Q: The target is an immunity protein from Pseudomonas: MNIIEEIIKNEPIVDVVSFFALFWPAMRIDSMYGRYRQETILKGELVDAYNSLFREGVLASDENGKTIKGPNWKPPAFVTEKRYKQN

The starting antibody Fv is: VH: EVQLVESGGGLVKPGGSLRLSCAASGFTSDDYESHWVRQAPGKGLEWVSSIREDGSYIYYADSVKGRFTISRDNSGNSLFLQMNSLRVEDTAVYYCARQNLILLELTGDSNAYNWGQGTLVTVSS VL: QSVLTQTPSASGTPGQRVTISCSGSRSDFGDRDIYWFQQFPGAAPQLLIYRDDDRPSGVPARFSGSKSDTSASLAISGLRSEDEAHYYCAAYDPNRSPLVFGGGTKVTVL

Predicted starting complex, target first:
């Protein structure tokens, strides 16, 4: 099982989106959820996560429409707890 | 083992052009961001340009905008820097560097950030 | 030209702790992740620290990083002769201009 699949399957969707949206366009995040956790797409949970993260100031858009860290952004627990850190 | 090998350096007169290449081997084709970083003799590191694996997020240092073009090969693991209107102050060893954005941040894998050996560009009359 | 300011040199004897500083403007520094690179003479740089204070696999724990709003530090505890090198800080933002380097610090082991 690759690390992306593990994260998609095991981590809260808002945590995953708050981290990966800084690196991937929304279409790619959508594709990963479609591959590994299709039910989140069918229930509208991915769209809801994006909307809540922008509304809460966790994510923001720059002048060019790129997703950047918002004023309330914090690294998610799977990053700060180093859940996937190689040792 | 991840390896990056630069080529295309040499001696050129001011106003001339060179094209640098960086060939990558031994890595997965996941999300890489690639950089050109230069170092003038006896000086520090200076960022030149960056590009993502999918060809998005292209950035240039102000000192090279309009003169240098970064690009990548769609079918292979090659990175290029087209350098036009070269100046004496462009004289440097040019390194390519490549990082896997996600893998580095999540795992700290030592193979998630790599540098090539560098290629020397000398711009002189 | 580099936009980050580093101390130009630092020295210590084997076993000592050496600290290298890196600073910049609030706009260039504040929200960016700080990376540190080690460069031995005649060699390419190598990543030493990423995201302010994290070490890639294989980097000894005696290397540690820290960051505040306008400054960052690299500390080398238990200094060894093999640590004699140039050290560069860099500010990184994957959504903007990706890398801004400091001028470098030469560490000498006495």
């Amino acid at each position: 099982m690759n690390i992306i699949e593990e994260i998609i399957k095991n981590e809260p969707i808002v945590d995953v989106v708050s981290f990966f949206a800084l690196f991937w366009p929304a279409m790619r995040i959508d594709s990963m959820y479609g591959r590994y956790r299709q039910e989140t797409i069918l229930k509208g949970e991915l769209v809801d996560a994006y909307n809540s993260l922008f509304r809460e100031g966790v994510l923001a858009s720059d002048e060019n429409g790129k997703t950047i860290k918002g004023p309330n952004w914090k690294p998610p627990a799977f990053v700060t707890e180093k859940r996937y850190k190689q040792n | 083992e991840v390896q990056l090998v630069e080529s295309g350096g040499g001696l050129v007169k001011p106003g001339g052009s060179l094209r640098l290449s960086c060939a990558a081997s031994g890595f997965t084709s996941d999300d890489y961001e690639s950089h050109w970083v230069r170092q003038a003799p006896g000086k520090g590191l200076e960022w030149v340009s960056s590009i993502r694996e999918d060809g998005s997020y292209i950035y240039y240092a102000d000192s090279v905008k309009g003169r240098f073009t970064i690009s990548r090969d769609n079918s292979g693991n090659s990175l290029f820097l087209q350098m036009n209107s070269l100046r004496v102050e462009d004289t440097a060893v040019y390194y390519c560097a490549r990082q896997n954005l996600i893998l580095l941040e999540l795992t700290g894998d030592s193979n998630a950030y790599n540098w090539g050996q560098g290629t020397l560009v000398t711009v002189s009359s | 030209q580099s936009v980050l300011t580093q101390t130009p040199s630092a020295s210590g004897t084997p076993g000592q702790r050496v600290t290298i500083s890196c600073s910049g403007s609030r706009s260039d520094f504040g929200d960016r992740d700080i990376y540190w690179f080690q460069q031995f003479p005649g060699a390419a740089p190598q990543l030493l620290i990423y995201r302010d204070d994290d070490r890639p696999s294989g980097v000894p724990a005696r290397f540690s990083g820290s960051k505040s709003d306008t400054s960052a530090s690299l500390a080398i505890s238990g200094l060894r002769s093999e640590d004699e090198a140039h050290y560069y800080c860099a500010a990184y933002d994957p959504n903007r201009s990706p890398l801004v380097f400091g001028g470098g610090t030469k560490v000498t082991v006495l």

All structures and binding effects here are predicted by computation, not measured in a laboratory.

The first mutant pairs HC Leu106Ile with LC Ser57Thr, numbering each chain sequentially. Leu106, in CDR-H3, packs against target Ile3, Ile7, Phe19 and Phe78, while Ser57 grazes target Gln86. Keep, cut, or indifferent?

A: Indifferent; predicted binding is flat. Ile106 retains the backbone hydrogen bond to target Lys85 and trades Ile3 for Phe20 and Tyr84, while Thr57 rests on Gln86. The hydrophobic patch seems to accept either isomer. The starting design remains the parent sequence.

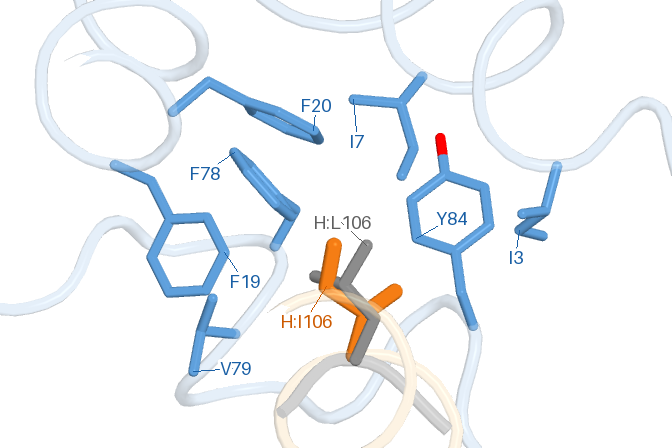
HC Leu106Ile near target Ile7, Phe19 and Phe78, with the old side chain gray, the new orange and the target blue. Throughout, dashed lines are the polar contacts of just the one model drawn; the text goes by what most predictions agree on, which may be fewer bonds.

Q: Neither proline replaced in LC Pro94Ile plus Pro98Ser, both in CDR-L3, makes steady target contact. Is affinity likely to rise or fall?

A: Likely to rise, so both swaps enter the parent sequence. Ile94 meets target Leu22, Phe23 and Lys69, while Ser98 stays off the target. Hydrogen bonds appear from HC Arg52 to target Leu22 and from LC Asn95 to target Lys66 and Lys69. Added hydrophobic packing may help, but neither swap is tested alone.

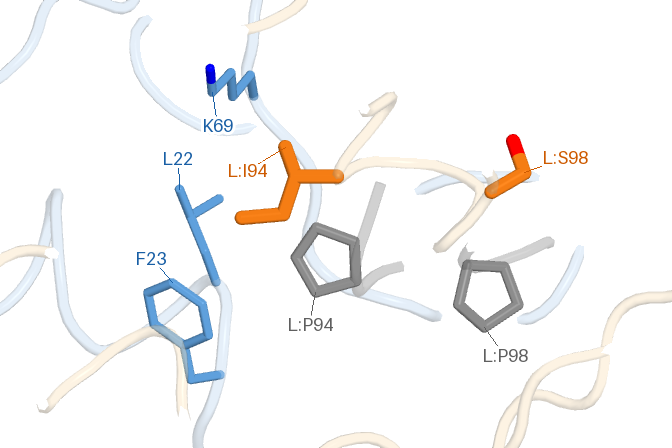
LC Pro94Ile and Pro98Ser with target Leu22, Phe23 and Lys69.

Q: HC Tyr59, in CDR-H2, hydrogen-bonds to target Lys66. Does Tyr59Leu weaken or strengthen the association?

A: Neither, in the predictions. Leucine makes no steady contact, so that bond looks dispensable. Tyrosine stays.

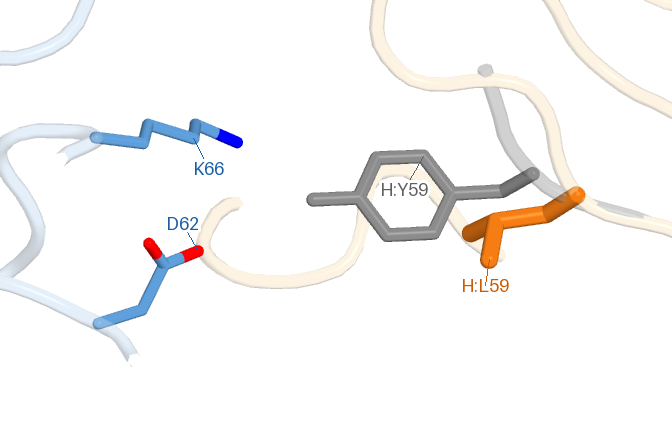
HC Tyr59Leu with target Asp62 and Lys66.

Q: HC Asp30, in CDR-H1, forms a salt bridge with target Arg28. What is your call on Asp30Met?

A: Indifferent; computed binding holds, and the swap is not adopted. Methionine loses the contact, but neighboring HC Asp31 may supply enough negative charge.

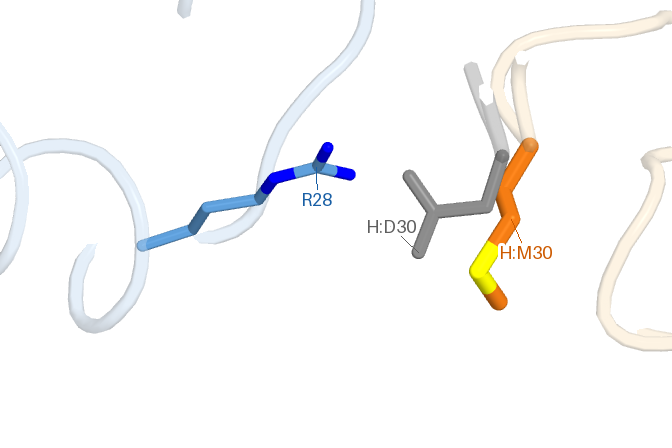
HC Asp30Met with target Arg28.

Q: HC Ile102 packs against target Phe19, Phe20, Phe23 and Trp24, and LC Asp31 brushes target Lys69. Do HC Ile102Leu and LC Asp31Thr together gain or lose affinity?

A: Likely neither, so the parent sequence stands. Both new residues keep the same partners, and the aromatic cluster apparently accommodates either branched side chain.

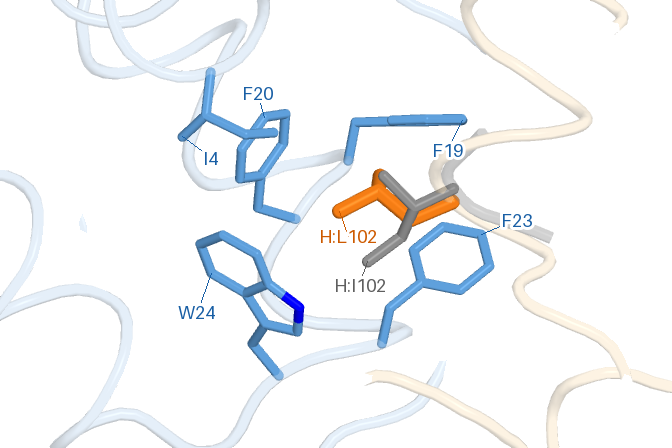
HC Ile102Leu with target Phe19, Phe20, Phe23 and Trp24.

Q: LC Asp54, in CDR-L2, pairs with target Lys82. Does Asp54Glu weaken or strengthen binding?

A: It is predicted to do neither, and aspartate stays. The longer glutamate also reaches target Lys85, but salt bridges to flexible lysines often add little.

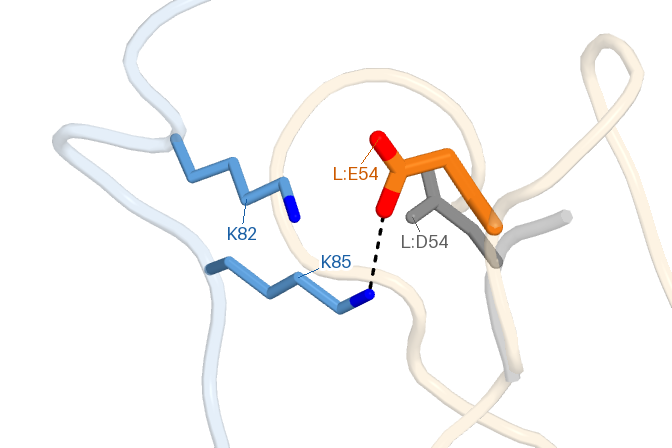
LC Asp54Glu with target Lys82 and Lys85.

Q: HC Thr107 packs on target Gln86 and bonds with it backbone to backbone. LC Tyr50, in the framework, skims target Lys85. Keep or cut HC Thr107Tyr with LC Tyr50Trp?

A: Cut; predicted binding worsens sharply. Tyr107 holds Gln86 and takes over target Ile3 from HC Leu106, while Trp50 has no steady contact. Either larger ring might disturb how CDR-H3 sits.

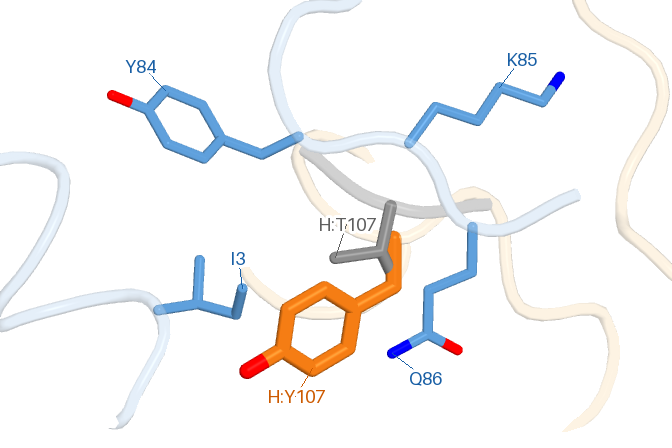
HC Thr107Tyr with target Ile3, Tyr84, Lys85 and Gln86.

Q: HC Glu105, in CDR-H3, lies against target Phe19. Assess whether Glu105Lys gains or loses affinity.

A: It likely loses affinity and is dropped. Lysine shifts to target Phe23, and HC Leu106 leaves target Ile7. A positive charge may sit poorly beside this nonpolar surface.

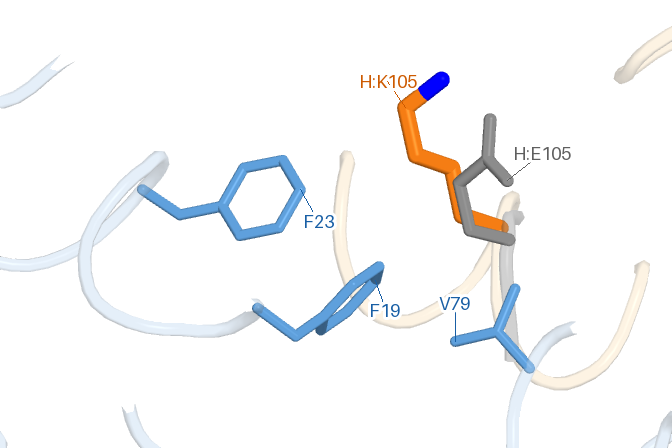
HC Glu105Lys with target Phe19, Phe23 and Val79.

Q: LC Asn95 touches target Ile68 and hydrogen-bonds to target Lys66 and the Lys69 backbone. Does Asn95Trp weaken or strengthen the association?

A: It weakens it greatly in the model, so asparagine stays. Tryptophan lies against target Leu22 and Lys66 without those bonds, and HC Arg52 loses its bond to Leu22. The ring probably disrupts a network that needs a small polar residue.

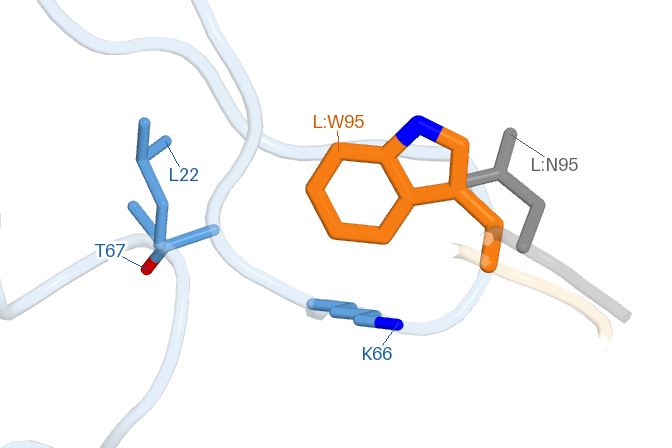
LC Asn95Trp with target Leu22, Lys66 and Thr67, the old binder overlaid on the new pose.

Q: Back to HC Glu105, resting on target Phe19. Give me a call on Glu105Tyr.

A: Keep; predicted binding improves, and the parent sequence takes it. Tyrosine also packs on Phe19, while LC Asp31 and Asn95 gain contacts with target Lys69. An uncharged ring plausibly suits phenylalanine better than either charged side chain.

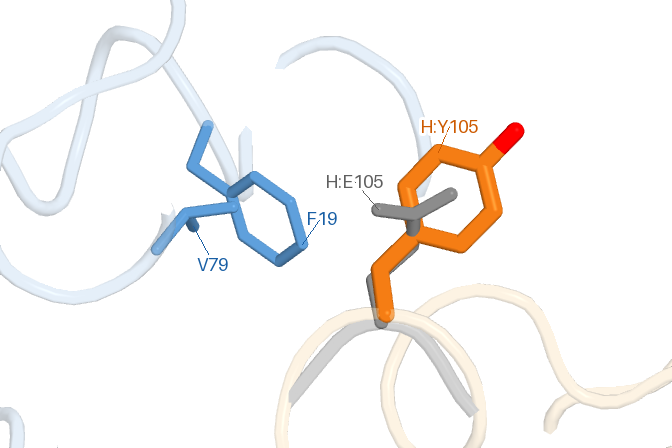
HC Glu105Tyr with target Phe19 and Val79.

Q: HC Leu101, in CDR-H3, contacts target Phe23. Is Leu101Ile likely to gain or lose affinity?

A: Likely to gain, and it is carried forward. Isoleucine still touches Phe23, and LC Ile94 favors target Leu22 over Lys69. The contacts explain little, though branching nearer the backbone could steady the loop.

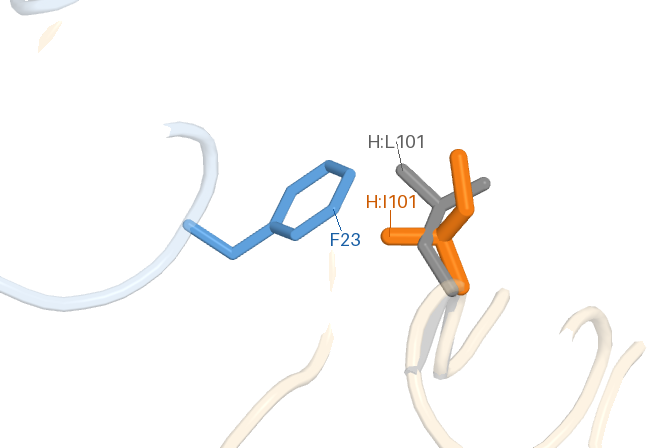
HC Leu101Ile with target Phe23.

Q: HC Tyr57, in CDR-H2, leans on target Lys66, and HC Asp109 barely reaches target Gln86. Do Tyr57Asn and Asp109Asn together weaken or strengthen binding?

A: Neither, as computed, and both are left out. Asn57 still meets Lys66 and Asn109 bonds to Gln86, but HC Tyr59 and LC Asn95 lose their bonds to Lys66. These changes may cancel.

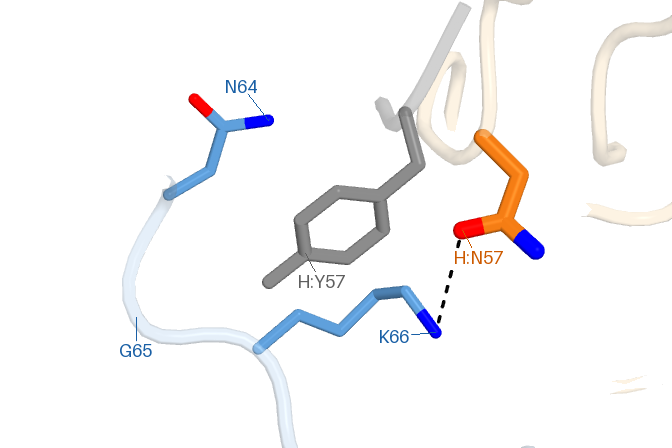
HC Tyr57Asn with target Asn64, Gly65 and Lys66.

Q: HC Gly108, in CDR-H3, has only a glancing contact with target Lys85. Keep, cut, or indifferent on Gly108Tyr?

A: Cut; predicted binding falls steeply. Tyrosine packs on target Lys82 and Lys85, but HC Leu106 loses target Ile7, LC Arg51 loses target Val79, and LC Arg55 loses its bond to Lys85. The loop probably needs glycine's small size or flexibility.

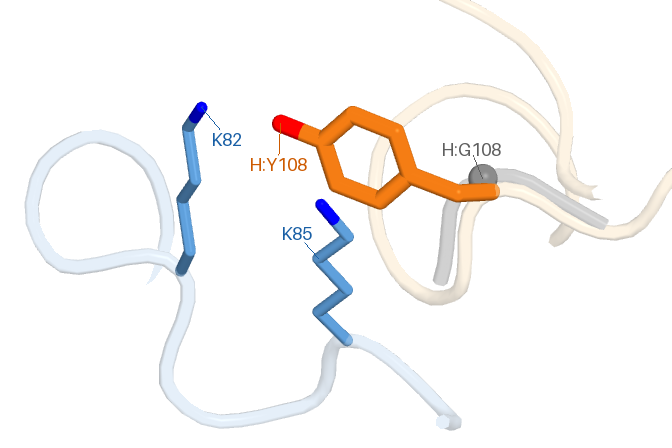
HC Gly108Tyr with target Lys82 and Lys85.

Q: HC Tyr57 packs on target Lys66, and LC Asp31, in CDR-L1, bonds through its backbone to target Lys69. Assess HC Tyr57Ser with LC Asp31Arg.

A: Affinity probably holds, leaving the parent sequence unchanged. Serine only grazes Lys66. Arginine keeps the Lys69 bond and adds bonds to the target backbone at Gly70 and Pro71, perhaps offset by its positive charge near Lys69.

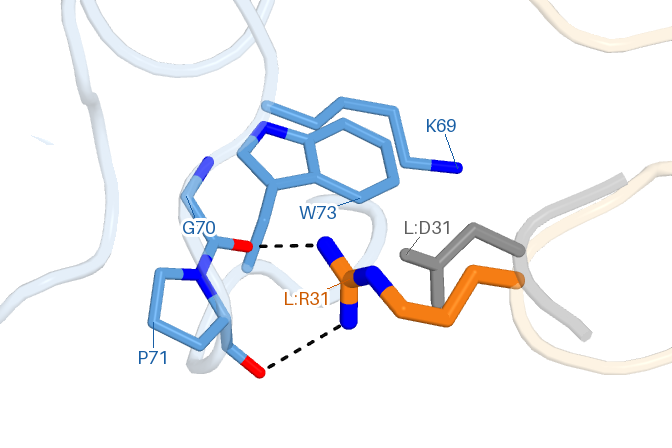
LC Asp31Arg with target Lys69, Gly70 and Pro71.

Q: HC Thr107 holds target Gln86, and LC Arg51, in CDR-L2, rests on target Val79. Does HC Thr107Glu with LC Arg51Trp weaken or strengthen the association?

A: It is predicted to weaken it, so both are discarded. Glu107 adds target Ile3 and Trp51 adds target Pro75, while LC Asn95 stops packing on target Lys69. Charge beside Ile3 or the ring's bulk could be responsible.

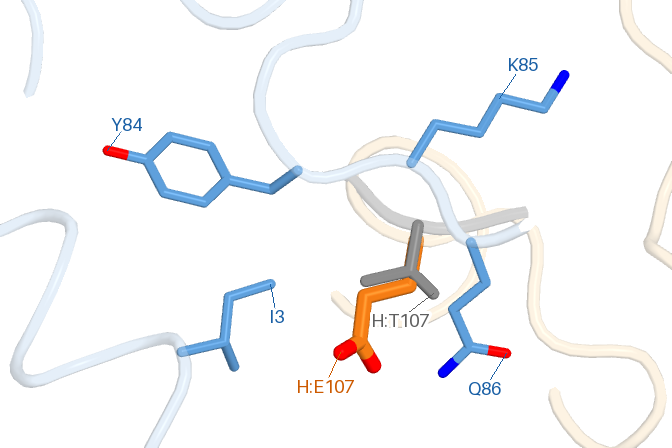
HC Thr107Glu with target Ile3, Tyr84, Lys85 and Gln86.

Q: With HC Tyr57 still against target Lys66, what is your call on Tyr57Glu?

A: Cut; modelled binding worsens, although glutamate keeps the packing and adds a salt bridge to Lys66. The contacts don't explain this. Neutral asparagine and serine are tolerated in paired mutants, so the charge may be at fault.

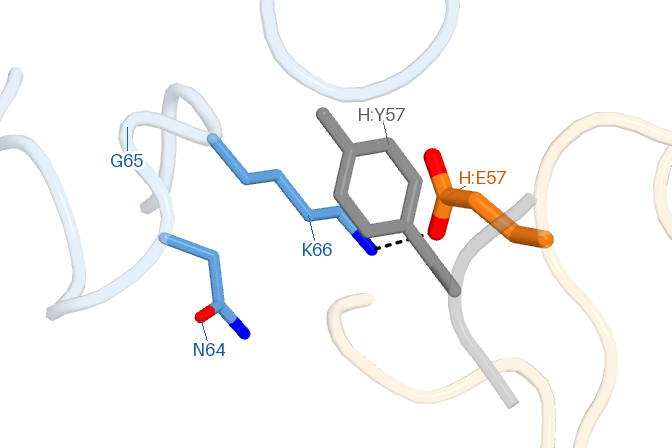
HC Tyr57Glu with target Asn64, Gly65 and Lys66.

Q: LC Tyr50 only skims target Lys85. Is Tyr50Glu likely to gain or lose affinity?

A: Likely to lose a great deal, so tyrosine stays. Glutamate makes no steady contact, HC Ile102 loses target Phe23 and Trp24, and HC Leu106 loses target Ile7. Tyr50 may support CDR-H3, which would also fit the poor showing of the Tyr50Trp pair.

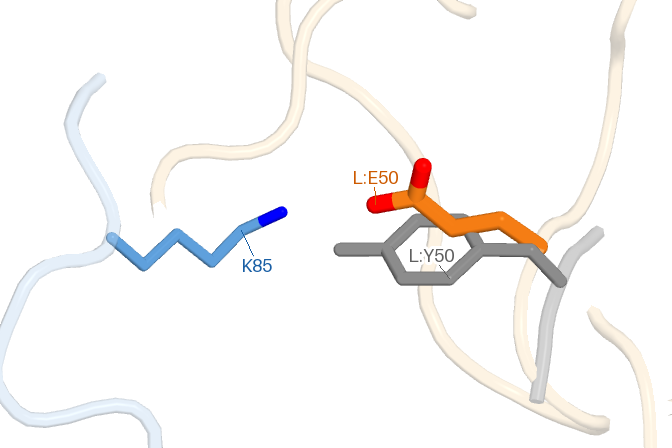
LC Tyr50Glu with target Lys85.

Q: Which design is best overall?

A: The one carrying LC Pro94Ile, LC Pro98Ser, HC Glu105Tyr and HC Leu101Ile. Its predicted binding is far better than the starting design's, and its modelled interface is confident: VH: EVQLVESGGGLVKPGGSLRLSCAASGFTSDDYESHWVRQAPGKGLEWVSSIREDGSYIYYADSVKGRFTISRDNSGNSLFLQMNSLRVEDTAVYYCARQNIILLYLTGDSNAYNWGQGTLVTVSS VL: QSVLTQTPSASGTPGQRVTISCSGSRSDFGDRDIYWFQQFPGAAPQLLIYRDDDRPSGVPARFSGSKSDTSASLAISGLRSEDEAHYYCAAYDINRSSLVFGGGTKVTVL

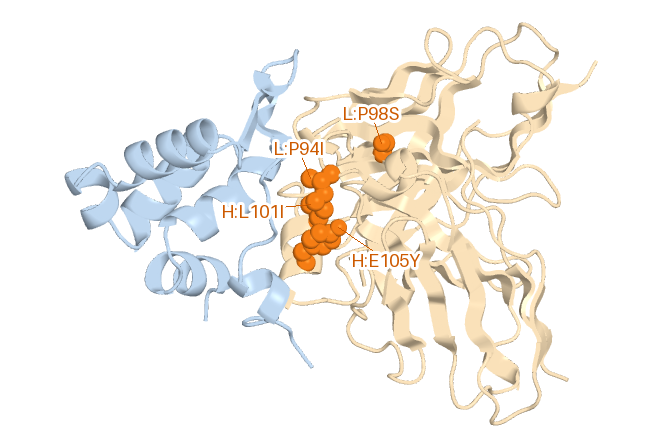
The final complex, with the target pale blue, the binder pale orange and the changed side chains as orange spheres.

Q: What does this target want from a binder?

A: The predictions favor hydrophobic cover for target Ile3, Ile7, Phe19, Phe20, Leu22, Phe23, Trp24 and Phe78. That means isoleucine at HC 101 and LC 94, isoleucine or leucine at HC 102 and 106, and tyrosine at HC 105.

Around that core, they favor asparagine at LC 95 for target Lys66 and Lys69, and backbone bonds from HC 106 and 107 to target Lys85 and Gln86. HC Asp31 and LC Asp54 complement target Arg28 and Lys82, but extra salt bridges bring no predicted gain.

They argue against large rings at LC 95 and HC 108, lysine at HC 105, glutamate at HC 57, and replacing LC Tyr50. Larger residues at HC 107 are suspect too, though they appear only in pairs.